Side-chain substitutions in a nanobody designed against a DUF4351 domain-containing protein

A histidine on the last helix of the target, a DUF4351 domain-containing protein from the Bacteroidota/Chlorobiota group, lay in the middle of the site covered by the starting nanobody. All structures and outcomes were computed rather than measured, so every effect on binding was a prediction.

Target sequence: MPYITSIEQLGFNRGLQQGIEQGIEKGMQQGIEKGMQQGIEKGIEQGLQQLRSVVPMLLTAKFGELPEDVLTKVQSIREPEMLSQLSLRVMTSASLHDFMQFFPND

Starting binder sequence: QVQLVESGGGLVQSGDSLRLSCTASGRTISDDAVGWYRQAPGKRRELVADILNETNTYYADSVKGRFTISRDNTKDTVYLQMNSLKPEDTAVYYCNAVDLSDLRSYWGKGTQVTVSS

Predicted complex (target, then binder):
């Protein structure tokens, strides 16, 4: 074992303790940030999947079997606000034809 | 340019029949969803009937049993046969076609139907 003076041993112990504390704080902060980002990302994705299924389900319940092209177009909408607006429009539409006039054209 | 053209409107007596026609220039409408709307003075435009395909049609309650929508793909034409016409059917009738591939819709200029008592 090398000789360590009292002053050198105090400096080594403080440096080691600071390094451990900084490493734990950084690791916890990074873990919390990553866990929150992953949880928010998964929650948004799951919510969008559920919203995307609502419009086709309402259309089918109200108007019956959808043409493939209409189903594909409705399923391509990913914006939550647009999905909510389309869901409400199903209720106020007299027919599938009437509904399709509210579909966004871009 | 796509242009829808309605024809077959006119002045008729209560109980008479008319047949409206809708055709397009610039594209075919044989694969489109096609609907007939009407607007009377001072009223909101309302859907009267539509045809999605040969087995999927819609009729407003006010015209069920009197009006028939049909399609003749050999003529690229959609018809609205209007029987037992009433003064309440007086309106401008508009054709609307929806291209199912992109869901764009196209309107005609309308044709006047006037039913006298």

Residues were numbered sequentially along each chain, without an antibody scheme. The histidine, target H97, initially met binder Y37, D50, N96 and V98, while the binder's CDR3 loop extended over target K73, M100, F103 and N105. Each variant was built from, and compared with, the best design so far, termed the reference.

G35L and N96S in the binder were predicted to give far poorer binding than the reference. Binder G35 in CDR1 had only grazed target H97, whereas N96 in CDR3 had hydrogen-bonded to it. The variant could not be placed reliably, perhaps because leucine crowded the histidine while the shorter serine fell out of bonding range.

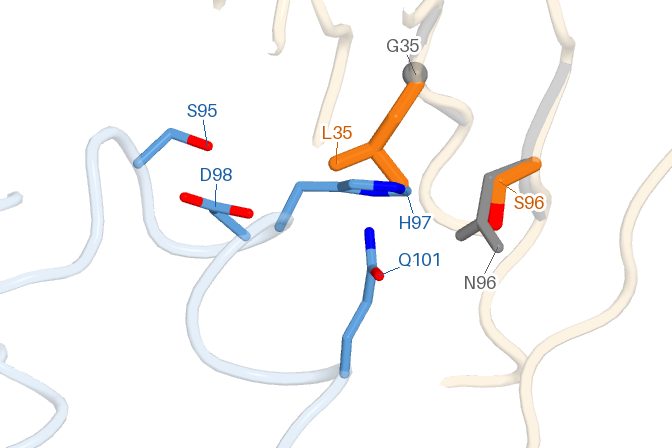
Binder G35L and N96S laid onto the reference pose near target S95, H97, D98 and Q101, with old side chains gray, new ones orange and target residues blue. Throughout, dashed lines are the polar contacts of just the one model drawn; the description keeps to bonds found in a majority of the models.

The A33L and L103F variant was computed to be strongly detrimental. Binder A33 in CDR1 had sat just within reach of target H97 and M100, and L103 in CDR3 had rested against target K73, M100 and F103. Both substitutions added bulk, but without a dependable model of the complex neither could be singled out.

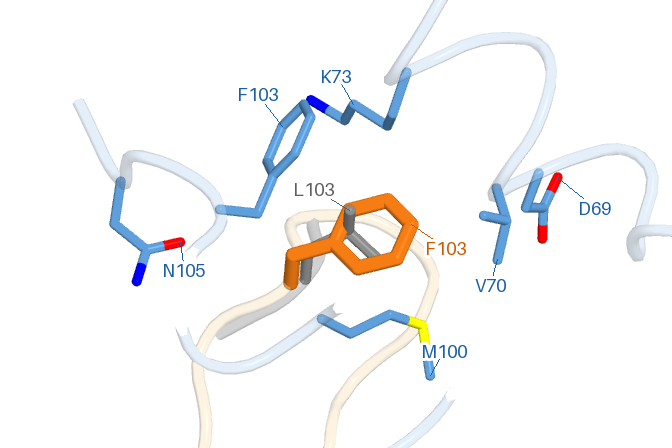
Binder L103F laid onto the reference pose near target V70, K73, M100 and F103.

The N56Y and D102N changes seemed to hurt predicted binding severely. Binder N56 in CDR2 had made only glancing contact with target F63, as had D102 in CDR3 with target K73 and N105. No convincing bound arrangement emerged, and such sparse contacts did not explain the loss.

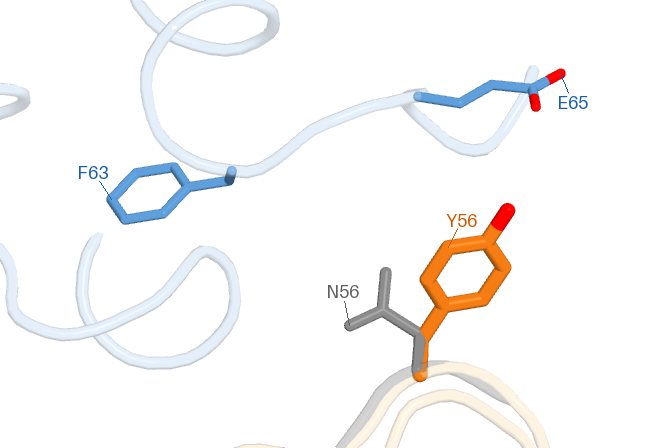
Binder N56Y laid onto the reference pose near target F63 and E65.

With S101K and L103M in CDR3, the binder was expected to be on par with the reference. Lysine, like serine, only brushed target D69. Methionine kept the leucine's contacts, reached target V70 and formed a backbone hydrogen bond to target N105. These additions brought no evident advantage, and the starting design remained the reference.

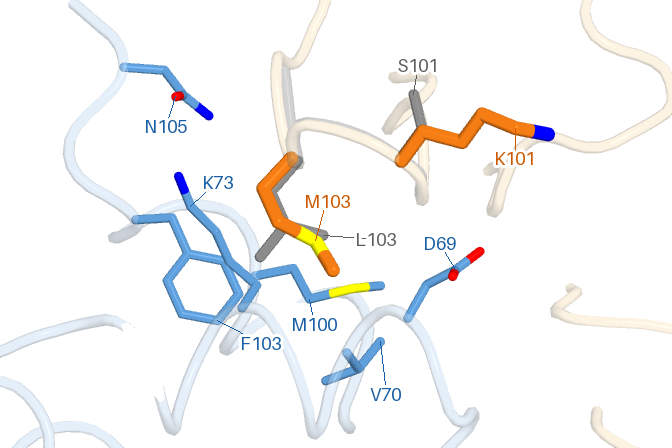
Binder S101K and L103M with target D69, V70, K73, M100, F103 and N105.

For the S101K and L103F variant, the predicted effect was beneficial. Binder K101 now lay against target D69, and the phenylalanine added target V70 and V74 to the leucine's partners. Binder A33 and L100 also settled against target H97 and V70, respectively. Since the preceding variant shared K101, the difference lay with the aromatic ring, which probably filled this largely nonpolar patch better than flexible methionine. The result also implicated A33L in the earlier loss. Both substitutions were carried forward.

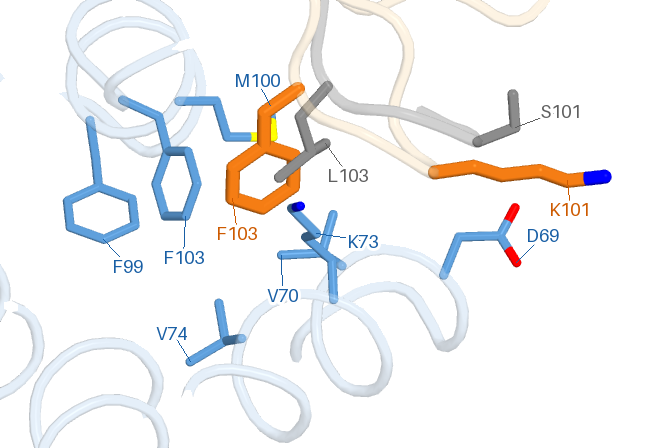
Binder S101K and L103F with target D69, V70, K73, V74, M100 and F103.

The A33L and Y58M changes appeared to do great harm to modelled binding. Binder A33 had fitted against target H97, and Y58 in CDR2 had covered target loop residues A94 and S95. Once again a variant with leucine at position 33 had no reliable pose, suggesting limited room beside the histidine, although removal of the tyrosine ring may have contributed.

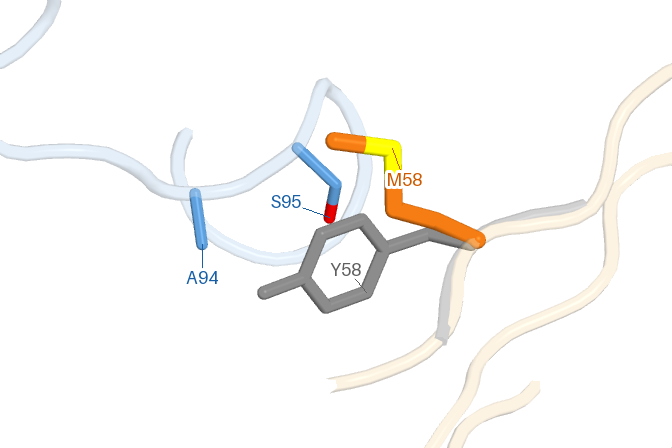
Binder Y58M laid onto the reference pose near target A94 and S95.

V98I and S105K in CDR3 were predicted to make a better binder than the reference. Isoleucine contacted target H97 and M100, where valine had contacted M100 and Q101. Serine had scarcely reached target Q101 and N105, but the longer lysine lay along Q101 and hydrogen-bonded to N105 and the backbone of target F103. Binder N96 also gained a bond to target Q101. Together these gains apparently outweighed the loss of the recently acquired packing of binder A33 and L100, and of the contact with target V74. The pair entered the reference.

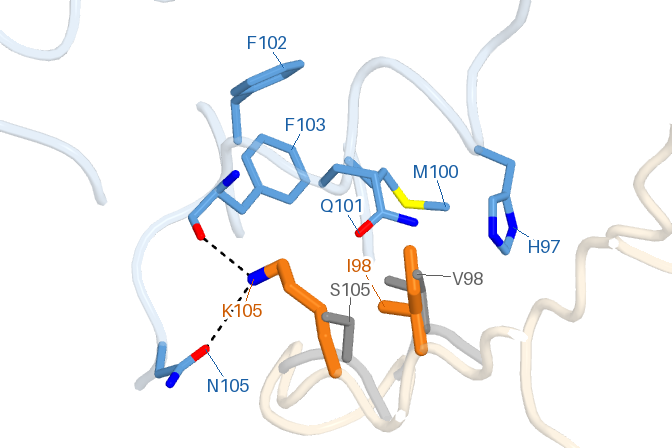
Binder V98I and S105K with target H97, M100, Q101, F103 and N105.

The computed verdict on the D50Y and K105H variant was strongly detrimental. Binder D50 in CDR2 had hydrogen-bonded to target S95 while touching H97. Tyrosine may have been too large there, and histidine too short to reproduce the bonds from binder K105 to the target's terminal loop, but the complex was too uncertain to tell.

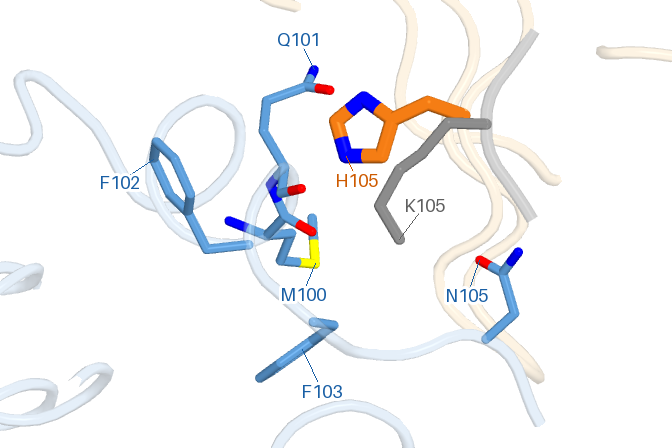
Binder K105H laid onto the reference pose near target Q101, F103 and N105.

The N96Q and I98L changes seemed to weaken predicted binding. Glutamine preserved the hydrogen bonds to target H97 and Q101, but leucine kept only M100 and lost H97. Binder framework residue Y37 also exchanged its bond to target Q101 for one to H97. Although both substitutions were conservative, the altered length and branching probably disturbed the fit around the histidine.

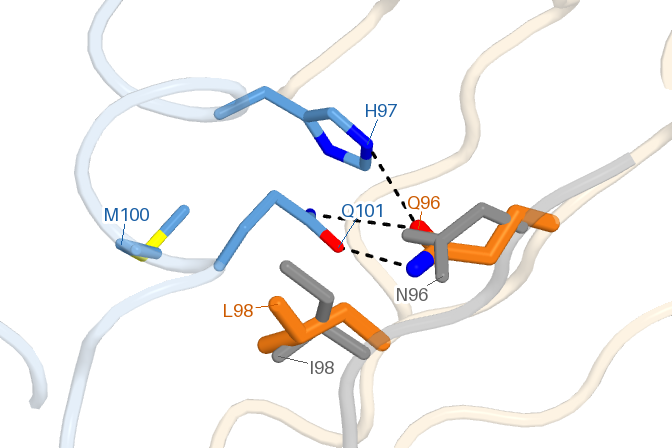
Binder N96Q and I98L with target H97, M100 and Q101.

With D50L and Y58L in CDR2, the binder was expected to be far poorer than the reference. Leucine could supply neither the aspartate's hydrogen bond to target S95 nor the flat ring that tyrosine had laid over A94 and S95. No credible pose was found, consistent with this partly polar surface needing more than aliphatic contact.

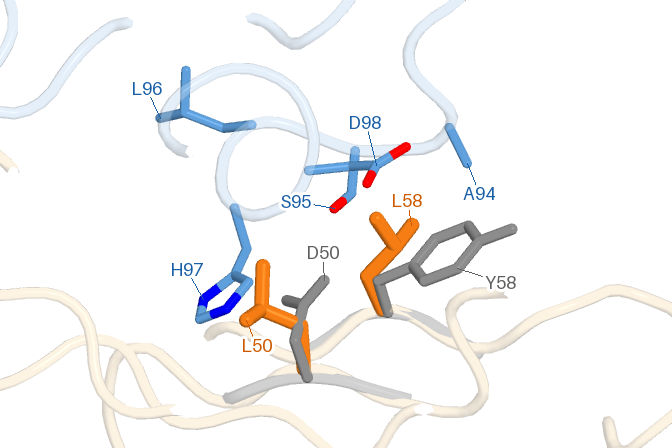
Binder D50L and Y58L laid onto the reference pose near target A94, S95, H97 and D98.

The A33N and L100S variant was predicted to be detrimental. Asparagine made closer contact with target M100 than alanine had, but in CDR3 the change from leucine to serine gave up that same methionine and left only a faint contact with target D69. A polar amide was plausibly poor compensation for hydrophobic cover.

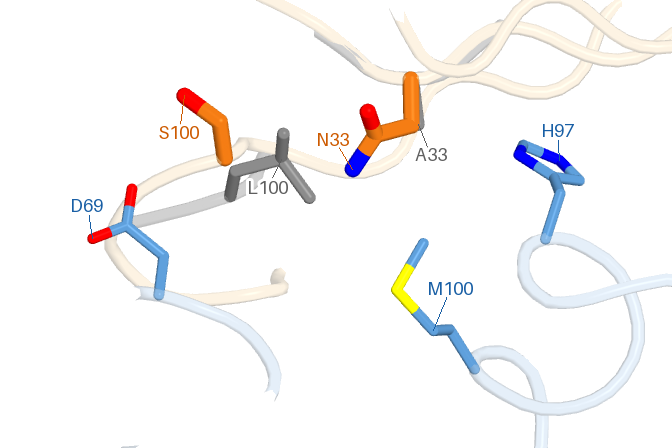
Binder A33N and L100S with target D69, H97 and M100.

The A33S and D102S changes seemed to help modelled binding. Serine at binder position 33 turned a marginal contact with target H97 into a hydrogen bond while adding little volume. Position 102 bonded to target D106 backbone to backbone both before and after, although removing a negative charge near that aspartate may have eased repulsion. The two contributions were not separated, and both substitutions were kept.

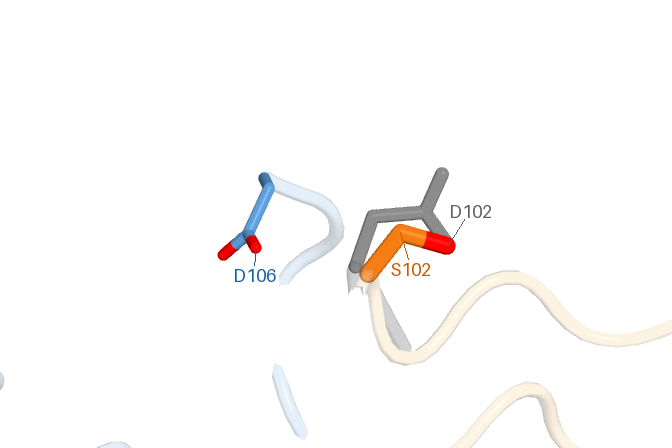
Binder D102S with target D106.

D50Q and L100H in the binder were predicted to leave it far weaker than the reference. Glutamine lengthened and neutralized the side chain that had met target S95 and H97, while histidine put a polar ring where leucine had covered target M100. Either could have spoiled the fit, and the variant yielded no trustworthy pose.

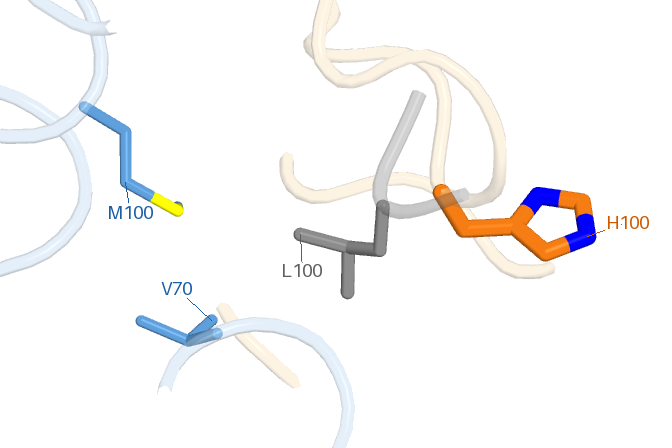
Binder L100H laid onto the reference pose near target V70 and M100.

For the S33D and K105S variant, the computed effect was strongly detrimental. Aspartate kept the hydrogen bond to target H97 and added packing against H97 and M100. Serine bonded to target Q101 but lost the lysine's bonds to target F103 and N105. Releasing the terminal loop was a likely cost, as was confining a carboxylate beside methionine.

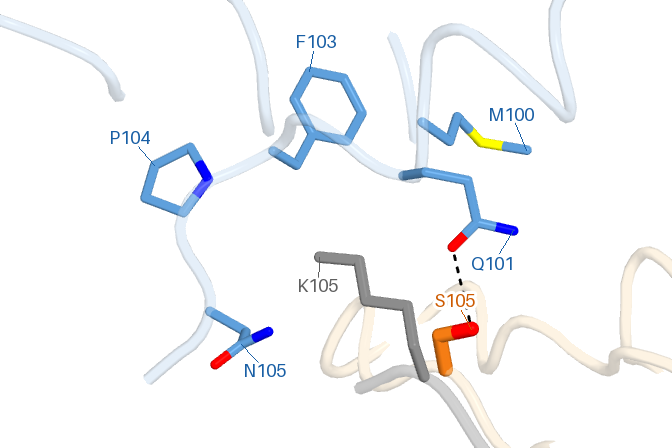
Binder K105S with target Q101, F103, P104 and N105.

The S33G and Y58F changes appeared to reduce predicted affinity. Glycine gave up the hydrogen bond to target H97, whereas phenylalanine covered target A94 and S95 as tyrosine had. Binder L52 in CDR2 gained contact with target L96. The missing serine hydroxyl offered the simpler explanation, though a role for the tyrosine hydroxyl was not excluded.

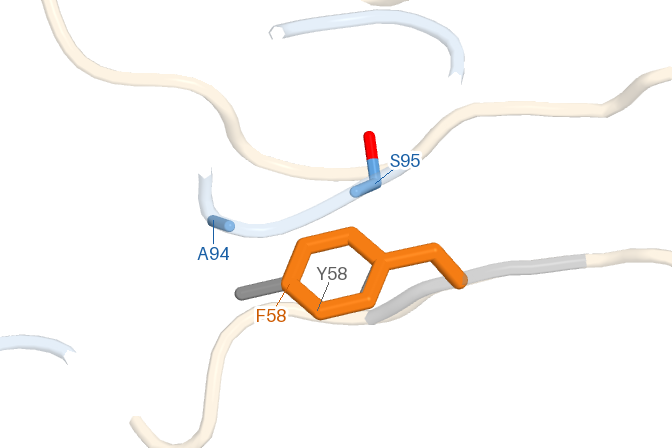
Binder Y58F near target A94 and S95, with the old binder laid onto the new pose.

With G35Q and N96S, the binder was expected to fall far below the reference. Binder N96 had bonded to both target H97 and Q101, and G35 had left space beside H97. The variant could not be positioned with confidence. Polar glutamine thus fared as leucine had at position 35, but both had been paired with N96S, so crowding remained an inference.

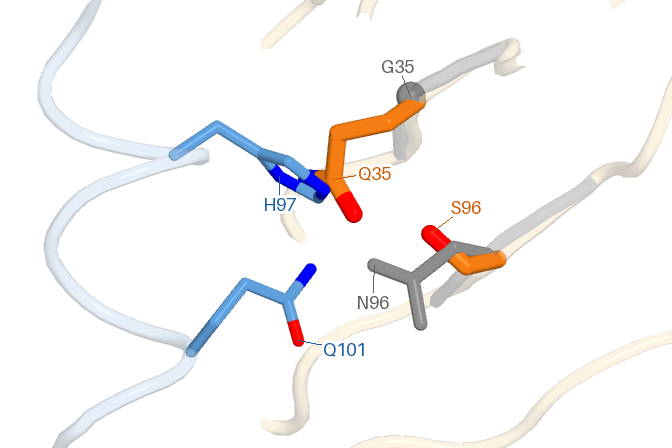
Binder G35Q and N96S laid onto the reference pose near target H97 and Q101.

The N96H and F103T variant was computed to be detrimental. The new histidine still bonded to target H97 but merely rested against Q101. Threonine kept target K73 and F103 and bonded to the backbone of target P104 and D106, yet lost V70 and M100. Binder I98 gained contact with target Q101, and the backbone of binder K101 bonded to target K73. These gains apparently could not replace the aromatic packing and the asparagine's second bond.

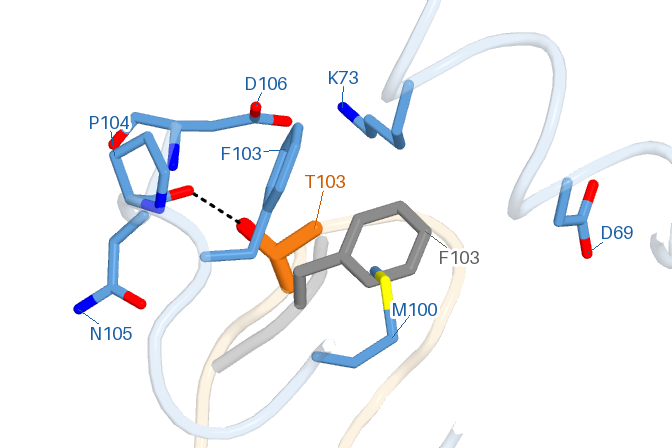
Binder F103T with target K73, M100, F103, P104 and D106.

The G35N and N96G changes seemed to hurt predicted binding greatly. Asparagine at position 35 touched and hydrogen-bonded to target H97, while glycine at 96 lost both of the original bonds. Binder Y37 also lost its packing against H97 and its bonds to target D98 and Q101. Relocating the amide therefore preserved a bond to the histidine, but apparently at the expense of the surrounding network.

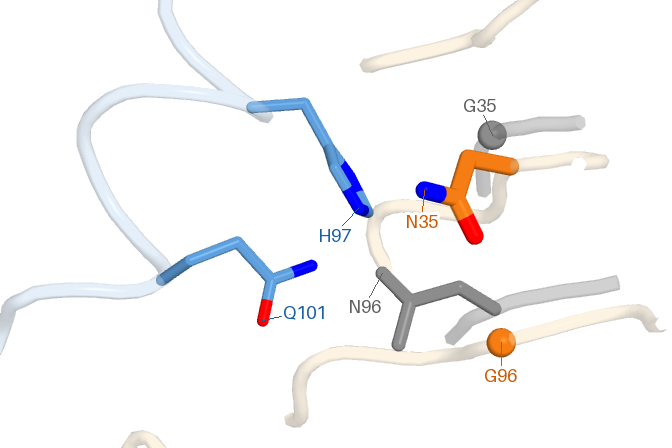
Binder G35N and N96G with target H97 and Q101.

The best design overall carried A33S, V98I, S101K, D102S, L103F and S105K. It was predicted to bind far better than the starting nanobody, and its interface was modelled with moderate confidence.

Final binder sequence: QVQLVESGGGLVQSGDSLRLSCTASGRTISDDSVGWYRQAPGKRRELVADILNETNTYYADSVKGRFTISRDNTKDTVYLQMNSLKPEDTAVYYCNAIDLKSFRKYWGKGTQVTVSS

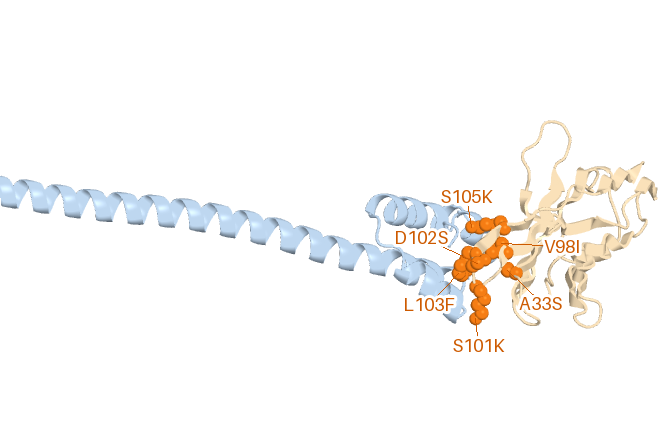
The whole final complex, with the target pale blue, the binder pale orange and the side chains that differ from the start as orange spheres.

Taken together, the predictions favored a closely fitted, mostly polar surround for target H97: serine at binder position 33, glycine at 35, aspartate at 50 and asparagine at 96, with isoleucine at 98 spanning target H97 and M100. Binder Y37, never varied, extended this network to target D98 and Q101, and Y58 covered target A94 and S95. The neighbouring nonpolar surface favored leucine at binder position 100 and an aromatic ring at 103, set against target V70, K73, M100 and F103. At the margins, lysine at binder position 101 formed a salt bridge with target D69 in the final model, while serine at 102 and a long hydrogen-bond donor, lysine, at 105 held the target's terminal loop.

Because substitutions came in pairs, most of these individual preferences were inferred. With that limit, the predictions argued against leucine, asparagine or aspartate at binder position 33, against enlarging G35 or replacing D50 or N96, and against shortening K105. They also discouraged exchanging the hydrophobic cover of target M100 for polar side chains, even where new hydrogen bonds formed.